Editing a Minibinder for an Actinomycete Dabb Family Protein

The target was a Dabb family protein from Actinomycetes, possibly a single domain of it.

Target sequence: MVTFVLKDGTSDAAIQEVEKALGKLPDLIPELLDYQFGRDLGLNEKNGGFAATAVVAKPEDVFVYLDHPEHVRVSRELLGPHVAHKLAVQFEIDASPRPTAGRTS

Starting binder sequence: GEKFDFEKYLKEEEEYPEQNPPFEAEFDGKKYKIRGIKRKKNLWIANVEDEKGRAYAFFVNLKEDDTFEDVLRKIRKGLRERIKRLQQ

The two are predicted to dock like this:
């Protein structure tokens, strides 16, 4: 999981280009079991501007994603020029099915 | 054979690693640009790009006493397996 604070004046078109490029990665990286990304919704004033999350089966598989040449290109060339700060966390998730909250029939 | 120069062509681990200068190789008549990234003691990522701009990343088990020939053989094998997996 990684969050980005974007520089002032970052255009919507620049971020749309990033999103388009990131959307291709699941087809290139079968280790990505789930991949979600997008712009902040603006619900809180102290939020970052963009985030991405990737799910892999084994901790080491994260490096196949991070070091993939297309991920490196997008991160360095498309997103990087617009990033003021970033913060990344890798953590374990429970792969067990979660119980339905009694709302799905 | 000459020993593979790990310090020249492999980077130590970083979250967004700057890539080392690539070396070039030819497998089955096709040219590739190759970089290596050392993530842990025995965990290496090979980054491979072909002339059409297709890119691949996969684990390679590189040893400190590997020659260039040993490294190229391991990368060729890993690339073949990786391409096969992507076609499934």
């Amino acid at each position: 999981m990684v969050t980005f604070v974007l520089k002032d004046g970052t255009s919507d078109a620049a971020i749309q280009e990033v999103e388009k490029a990131l959307g291709k990665l699941p087809d290139l990286i079968p280790e990505l079991l789930d991949y979600q990304f997008g712009r902040d919704l603006g619900l809180n004033e102290k939020n970052g501007g963009f985030a991405a999350t990737a799910v892999v089966a084994k901790p080491e598989d994260v490096f196949v994603y991070l070091d993939h040449p297309e991920h490196v290109r997008v991160s360095r060339e498309l997103l990087g020029p617009h990033v003021a700060h970033k913060l990344a966390v890798q953590f374990e998730i429970d792969a067990s099915p979660r119980p339905t909250a009694g709302r799905t029939s | 054979g000459e020993k593979f120069d790990f310090e020249k062509y492999l980077k130590e681990e970083e979250e967004y690693p700057e890539q080392n200068p690539p070396f070039e190789a030819e497998f089955d008549g096709k040219k590739y640009k190759i970089r290596g990234i050392k993530r842990k003691k025995n965990l290496w990522i090979a980054n491979v790009e072909d002339e059409k701009g297709r890119a691949y990343a996969f684990f390679v088990n590189l040893k400190e006493d590997d020659t260039f020939e040993d490294v190229l053989r391991k990368i060729r094998k890993g690339l073949r397996e990786r391409i096969k997996r992507l076609q499934q």

All structures and binding effects described here were predicted by computation, and none were measured.

The first variant put lysine in place of the binder's Arg39 and alanine in place of its Leu43, and it came out behind the starting design in the prediction. Arg39, on strand 2, had formed a salt bridge with target Asp67, and both it and Leu43, on strand 3, had rested against target Phe63. The variant could not be placed reliably on the target. Lysine kept the charge, but both edits reduced the bulk available to cover that aromatic ring.

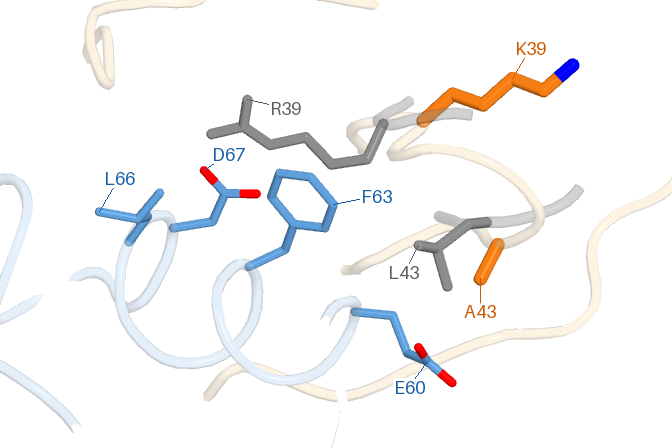
Lysine at 39 and alanine at 43, laid onto the earlier pose near target Phe63 and Asp67, with old side chains gray, new ones orange and target residues blue. Only one of the repeated predictions is pictured each time, with dashes for its possible hydrogen bonds; only those that persist from model to model count as bonds in the text.

With histidine in place of Ile45 and methionine in place of Leu86, the modelled interaction became much weaker. Ile45, on strand 3, had touched target Phe63, Val64 and Asp67, while Leu86, on the binder's helix, had met target Leu28 and Pro30. No dependable complex emerged. A polar ring may have fitted the first site poorly, although the two edits could not be judged separately.

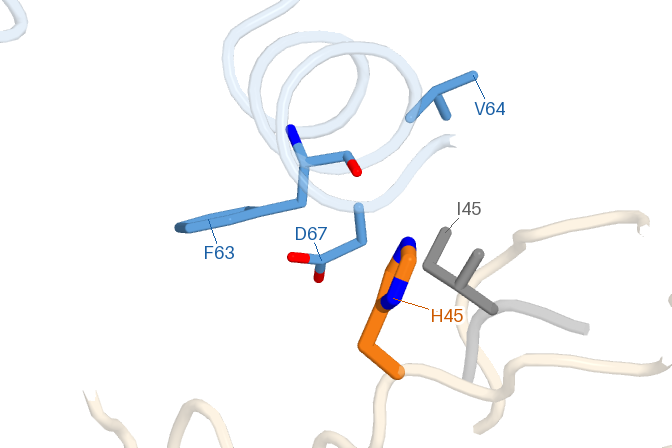
Histidine in place of Ile45, beside target Phe63, Val64 and Asp67.

Lysine in place of Arg80 left the prediction essentially unchanged. Neither side chain at this helix position made a lasting contact with the target, and the starting design remained the parent sequence.

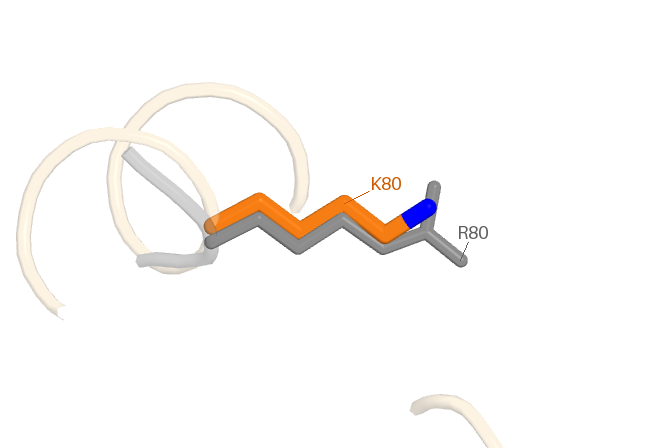
Lysine in place of Arg80, with no target residue near enough to draw.

Methionine in place of Arg39 weakened the modelled interaction, and the binder's position became uncertain. Methionine could in principle cover target Phe63, but it had no charge to pair with Asp67, which suggested that the salt bridge mattered.

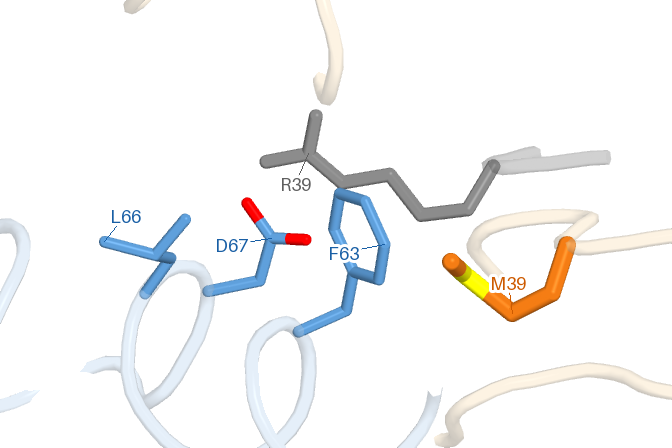
Methionine in place of Arg39, near target Phe63, Leu66 and Asp67.

A variant with histidine in place of Tyr56 and aspartate in place of Phe59, both on strand 4, fell behind in the prediction. Tyr56 had only grazed target His68 and Pro69, whereas Phe59 had lain against target Glu60 and Val64. The new arrangement was unresolved. A carboxylate might be repelled by Glu60 and would cover Val64 poorly, though the histidine could also have contributed.

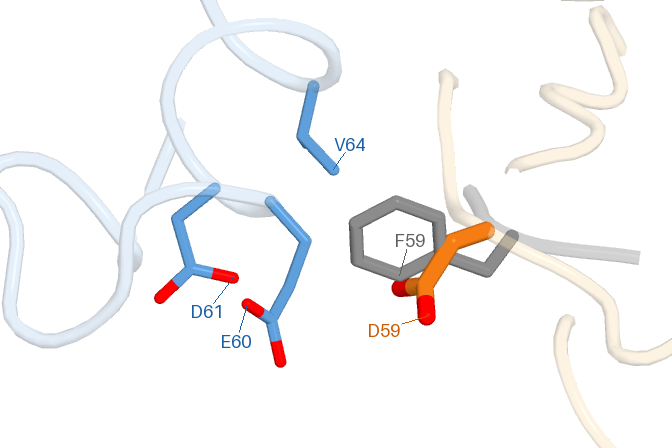
Aspartate in place of Phe59, near target Glu60, Asp61 and Val64.

Tyrosine in place of Phe59, together with alanine in place of Leu86, gave a weaker modelled interaction. The first edit added a hydroxyl near target Glu60 and Val64, and the second removed most of the side chain that had met Leu28 and Pro30. Either could have been costly, and there was no trustworthy placement from which to tell.

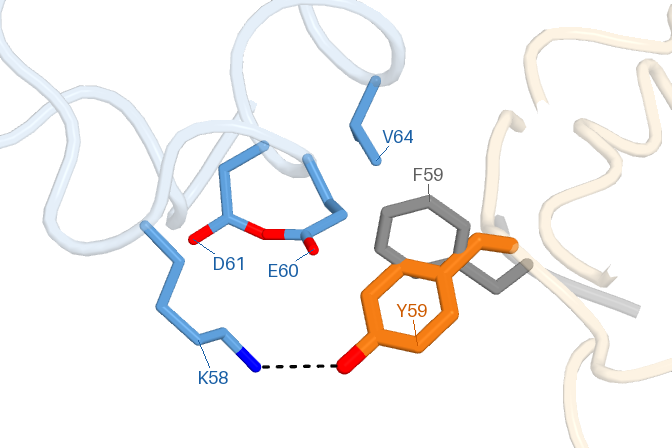
Tyrosine in place of Phe59, near target Lys58, Glu60, Asp61 and Val64.

Leucine in place of Phe59 came out ahead in the prediction, and this variant became the parent sequence. Leucine touched the same target residues, Glu60 and Val64, while a backbone hydrogen bond from binder Ala55 to target His68 disappeared. These contacts did not explain the gain. Possibly a smaller nonpolar side chain sat more comfortably against the target helix than a rigid ring.

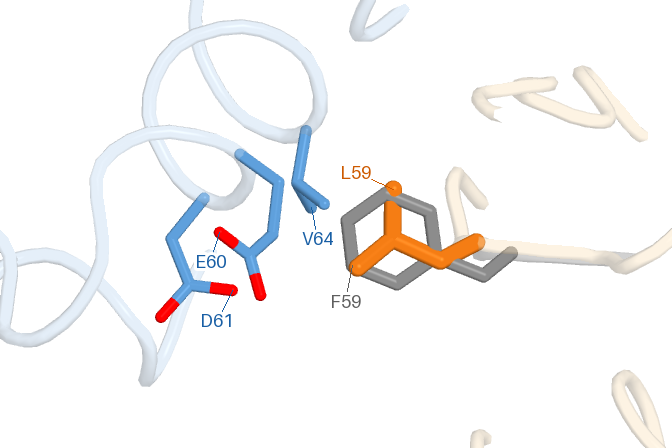
Leucine in place of Phe59, beside target Glu60, Asp61 and Val64.

Serine in place of Ala57 made the modelled interaction much weaker. Both residues, on strand 4, lay against target His68, so no lost contact accounted for the result. One inference was that the site was close-fitting, and that a hydroxyl gave up water there without finding a good hydrogen-bonding partner.

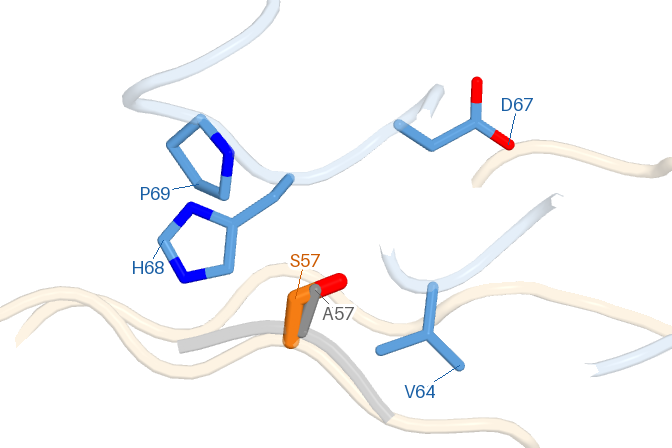
Serine in place of Ala57, near target Val64, Asp67, His68 and Pro69.

The modelled interaction grew stronger with glutamine in place of Glu18 and threonine in place of Ile45, and both edits entered the parent sequence. In a binder loop, Gln18 still touched target Arg76 but lacked the salt bridge that glutamate had made. Thr45 gave up isoleucine's contacts with target Phe63 and Val64 and formed a hydrogen bond to Asp67. Threonine is branched like isoleucine and suits a strand, while its hydroxyl can serve a nearby acid. That was a plausible benefit, but neither edit was tested alone.

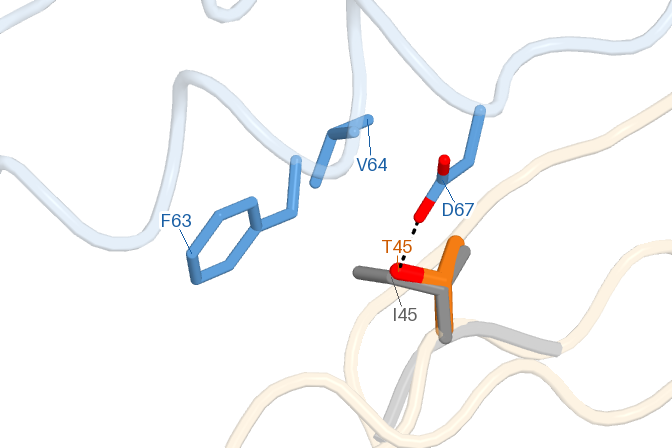
Threonine in place of Ile45, beside target Phe63, Val64 and Asp67.

Lysine in place of Ala57 finished far behind the parent sequence in the prediction, with no well-defined binding arrangement. A long, charged side chain now stood where a methyl group had met target His68. Like the serine result, this suggested little tolerance for added size or polarity.

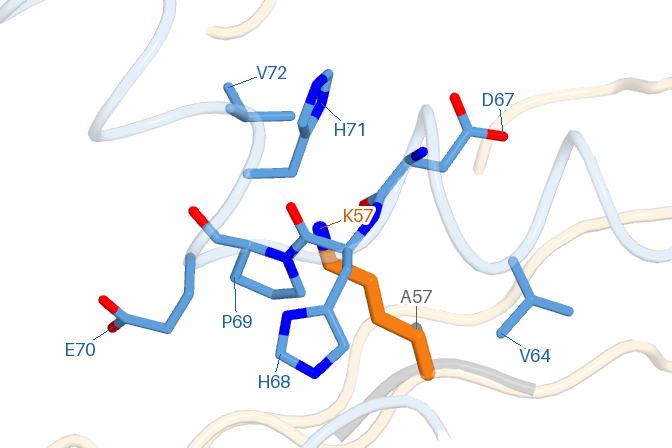
Lysine in place of Ala57, laid onto the earlier pose near target Asp67, His68, Pro69 and Glu70.

Histidine in place of Leu59 and tyrosine in place of Arg82 greatly weakened the modelled interaction. Leu59 had covered target Glu60 and Val64, and Arg82, on the binder's helix, had formed a salt bridge with target Glu31. The variant could not be positioned with any certainty. It had made a nonpolar contact residue more polar and removed a complementary charge, and either might have hurt.

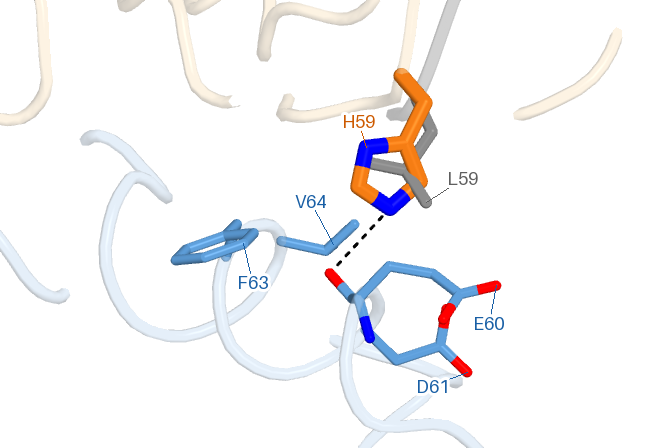
Histidine in place of Leu59, near target Glu60, Asp61, Phe63 and Val64.

With lysine in place of Arg82, the prediction stayed about level. Lysine preserved the salt bridge to Glu31 in the target's loop, so either long, positive side chain appeared to serve. The parent sequence kept its arginine.

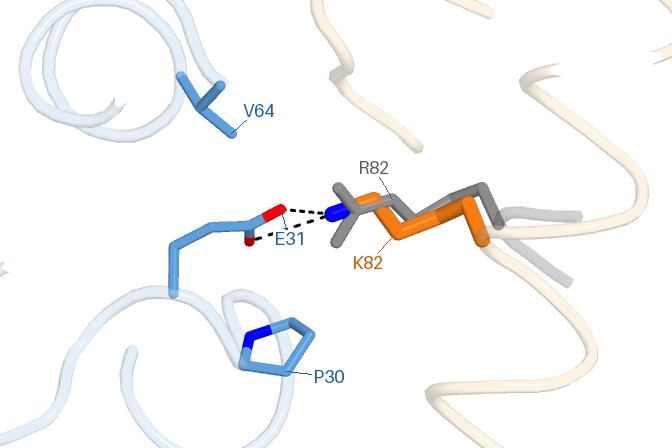
Lysine in place of Arg82, near target Pro30, Glu31 and Val64.

Tyrosine in place of Arg85 came out behind in the prediction. One helical turn beyond position 82, Arg85 had both leaned on target Pro30 and paired with Glu31. Tyrosine kept the proline contact but lost the salt bridge, the likely source of the cost.

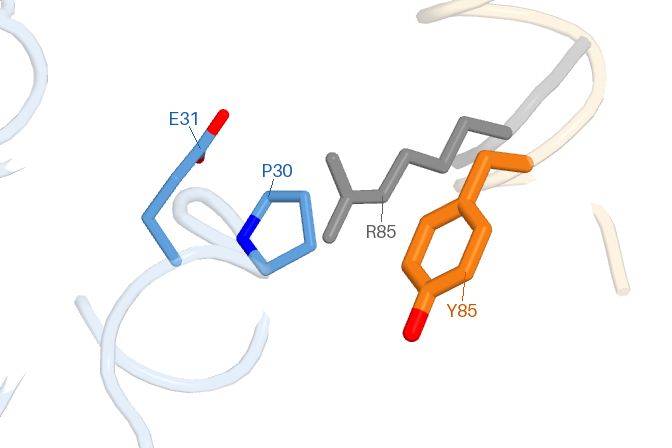
Tyrosine in place of Arg85, beside target Pro30 and Glu31.

Alanine in place of Asn47 made the modelled interaction much stronger and was carried into the parent sequence. Asn47, on strand 3, had touched target Pro69 and formed a hydrogen bond to the backbone of Asp67. Alanine kept only the proline contact, but the backbone hydrogen bond between binder Ala55 and target His68 returned. A small nonpolar group may have let the sheet settle more closely around Pro69, a fit apparently worth more than asparagine's hydrogen bond.

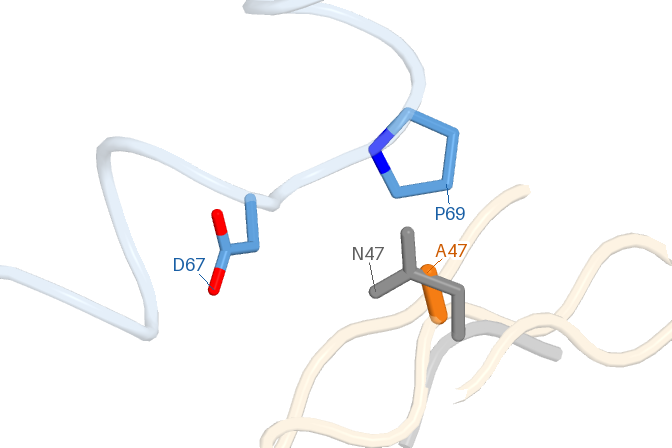
Alanine in place of Asn47, beside target Asp67 and Pro69.

Methionine in place of Gln18 made no clear difference to the prediction and was not retained. It lay against target Arg76 as glutamine had, suggesting that this loop contact did not need an amide.

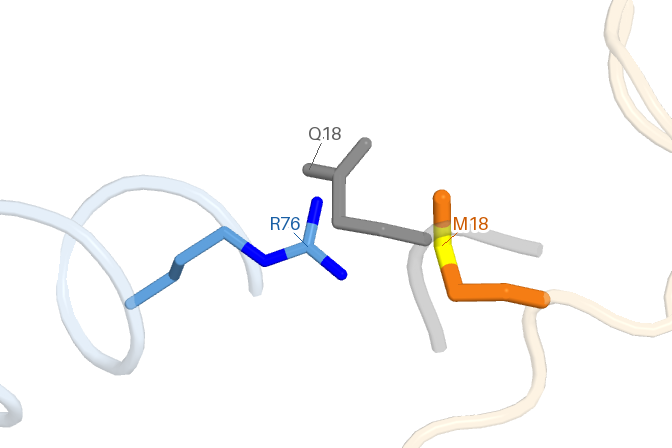
Methionine in place of Gln18, beside target Arg76.

Alanine in place of Leu43, this time alone, put the variant far behind in the prediction. Leucine had reached target Phe63, whereas alanine made no persistent contact with the target. The nonpolar cover that leucine gave the ring therefore seemed an important part of the interface.

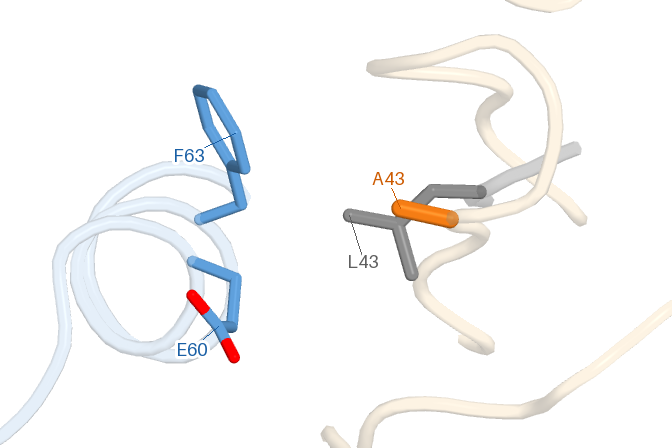
Alanine in place of Leu43, near target Glu60 and Phe63.

Tryptophan in place of Tyr56 left the modelled interaction about as strong as before. The binder shifted on the target, but the larger ring still only brushed target His68 and Pro69. The extra surface brought no evident benefit, and tyrosine stayed.

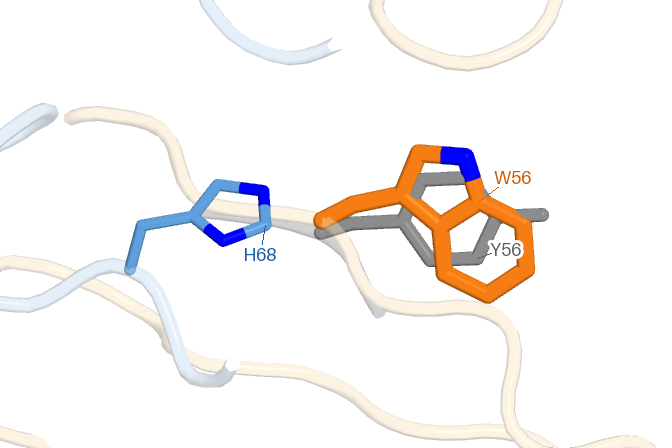
Tryptophan in place of Tyr56, near target His68.

Lysine in place of Gln18 came out roughly even with the parent sequence in the prediction and was not kept. Position 18 lost its steady contact with target Arg76, as might be expected of like charges, while binder Tyr16 gained one with target Val72. The loop appeared able to trade one peripheral contact for another.

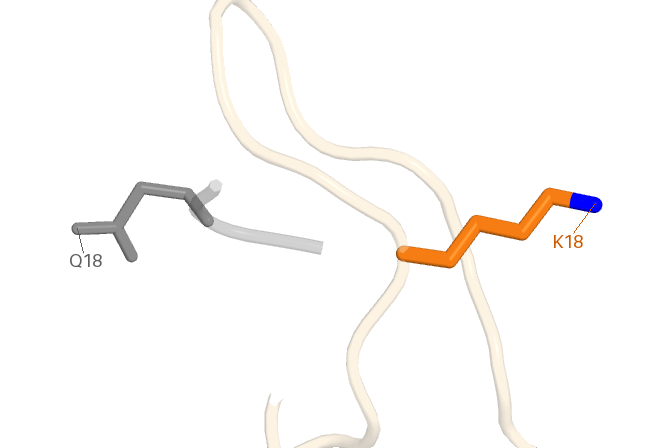
Lysine in place of Gln18, with the old binder laid onto the new pose and no target residue near enough to draw.

Tyrosine in place of Arg82, as a single edit, weakened the modelled interaction. The ring met target Pro30, and binder Lys40 gained a contact with target Phe63, but these apparently did not repay the lost salt bridge to Glu31. The setback was smaller than when histidine at 59 had accompanied this edit, suggesting that the histidine had carried a cost of its own.

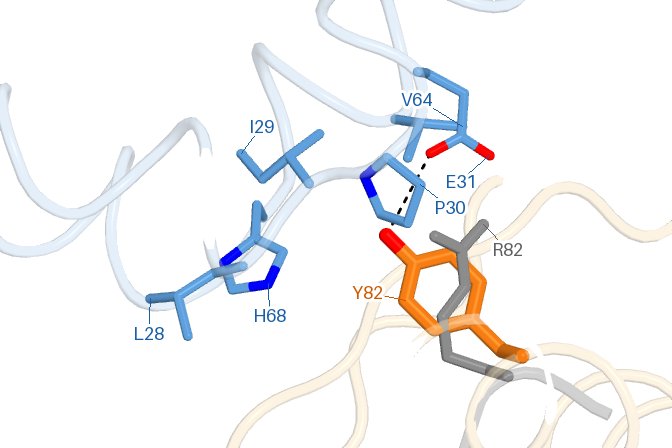
Tyrosine in place of Arg82, near target Leu28, Pro30, Glu31 and His68.

The best design overall carried glutamine in place of Glu18, threonine in place of Ile45, alanine in place of Asn47 and leucine in place of Phe59. It came out far ahead of the starting design in the prediction, and its interface was modelled with confidence.

Final binder sequence: GEKFDFEKYLKEEEEYPQQNPPFEAEFDGKKYKIRGIKRKKNLWTAAVEDEKGRAYAFLVNLKEDDTFEDVLRKIRKGLRERIKRLQQ

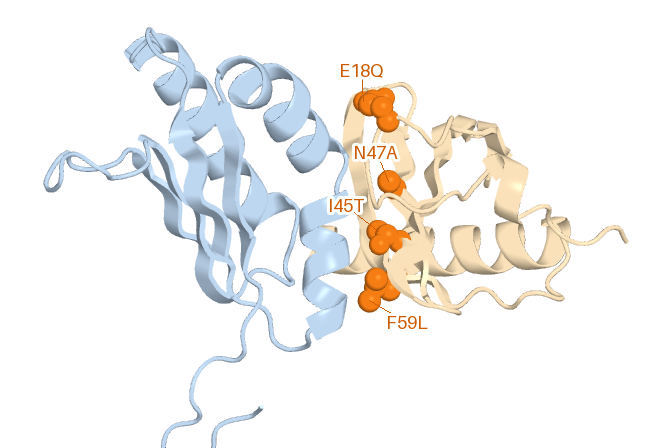
The whole final complex, with the target pale blue, the binder pale orange and the side chains that differ from the start shown as orange spheres.

The predictions favored a binder whose sheet fitted closely against the target from Glu60 to Pro69. On the binder, that meant alanine at 47 and 57 facing target Pro69 and His68, leucine at 43 covering Phe63, and leucine rather than phenylalanine at 59 against Glu60 and Val64. Target Asp67 was well served by arginine at 39 and probably by threonine at 45. At the target's Pro30 and Glu31 loop, the predictions favored positive side chains on the binder's helix, with arginine or lysine at 82 and arginine at 85. Leu86 lay nearby against target Leu28 and Pro30, though it was never edited alone.

Binder positions 18, 56 and 80 tolerated the single edits tried. What the predictions argued against was adding size or polarity at 57, shortening Leu43, removing the positive charge at 39, 82 or 85, and, less certainly, placing a polar side chain at 59.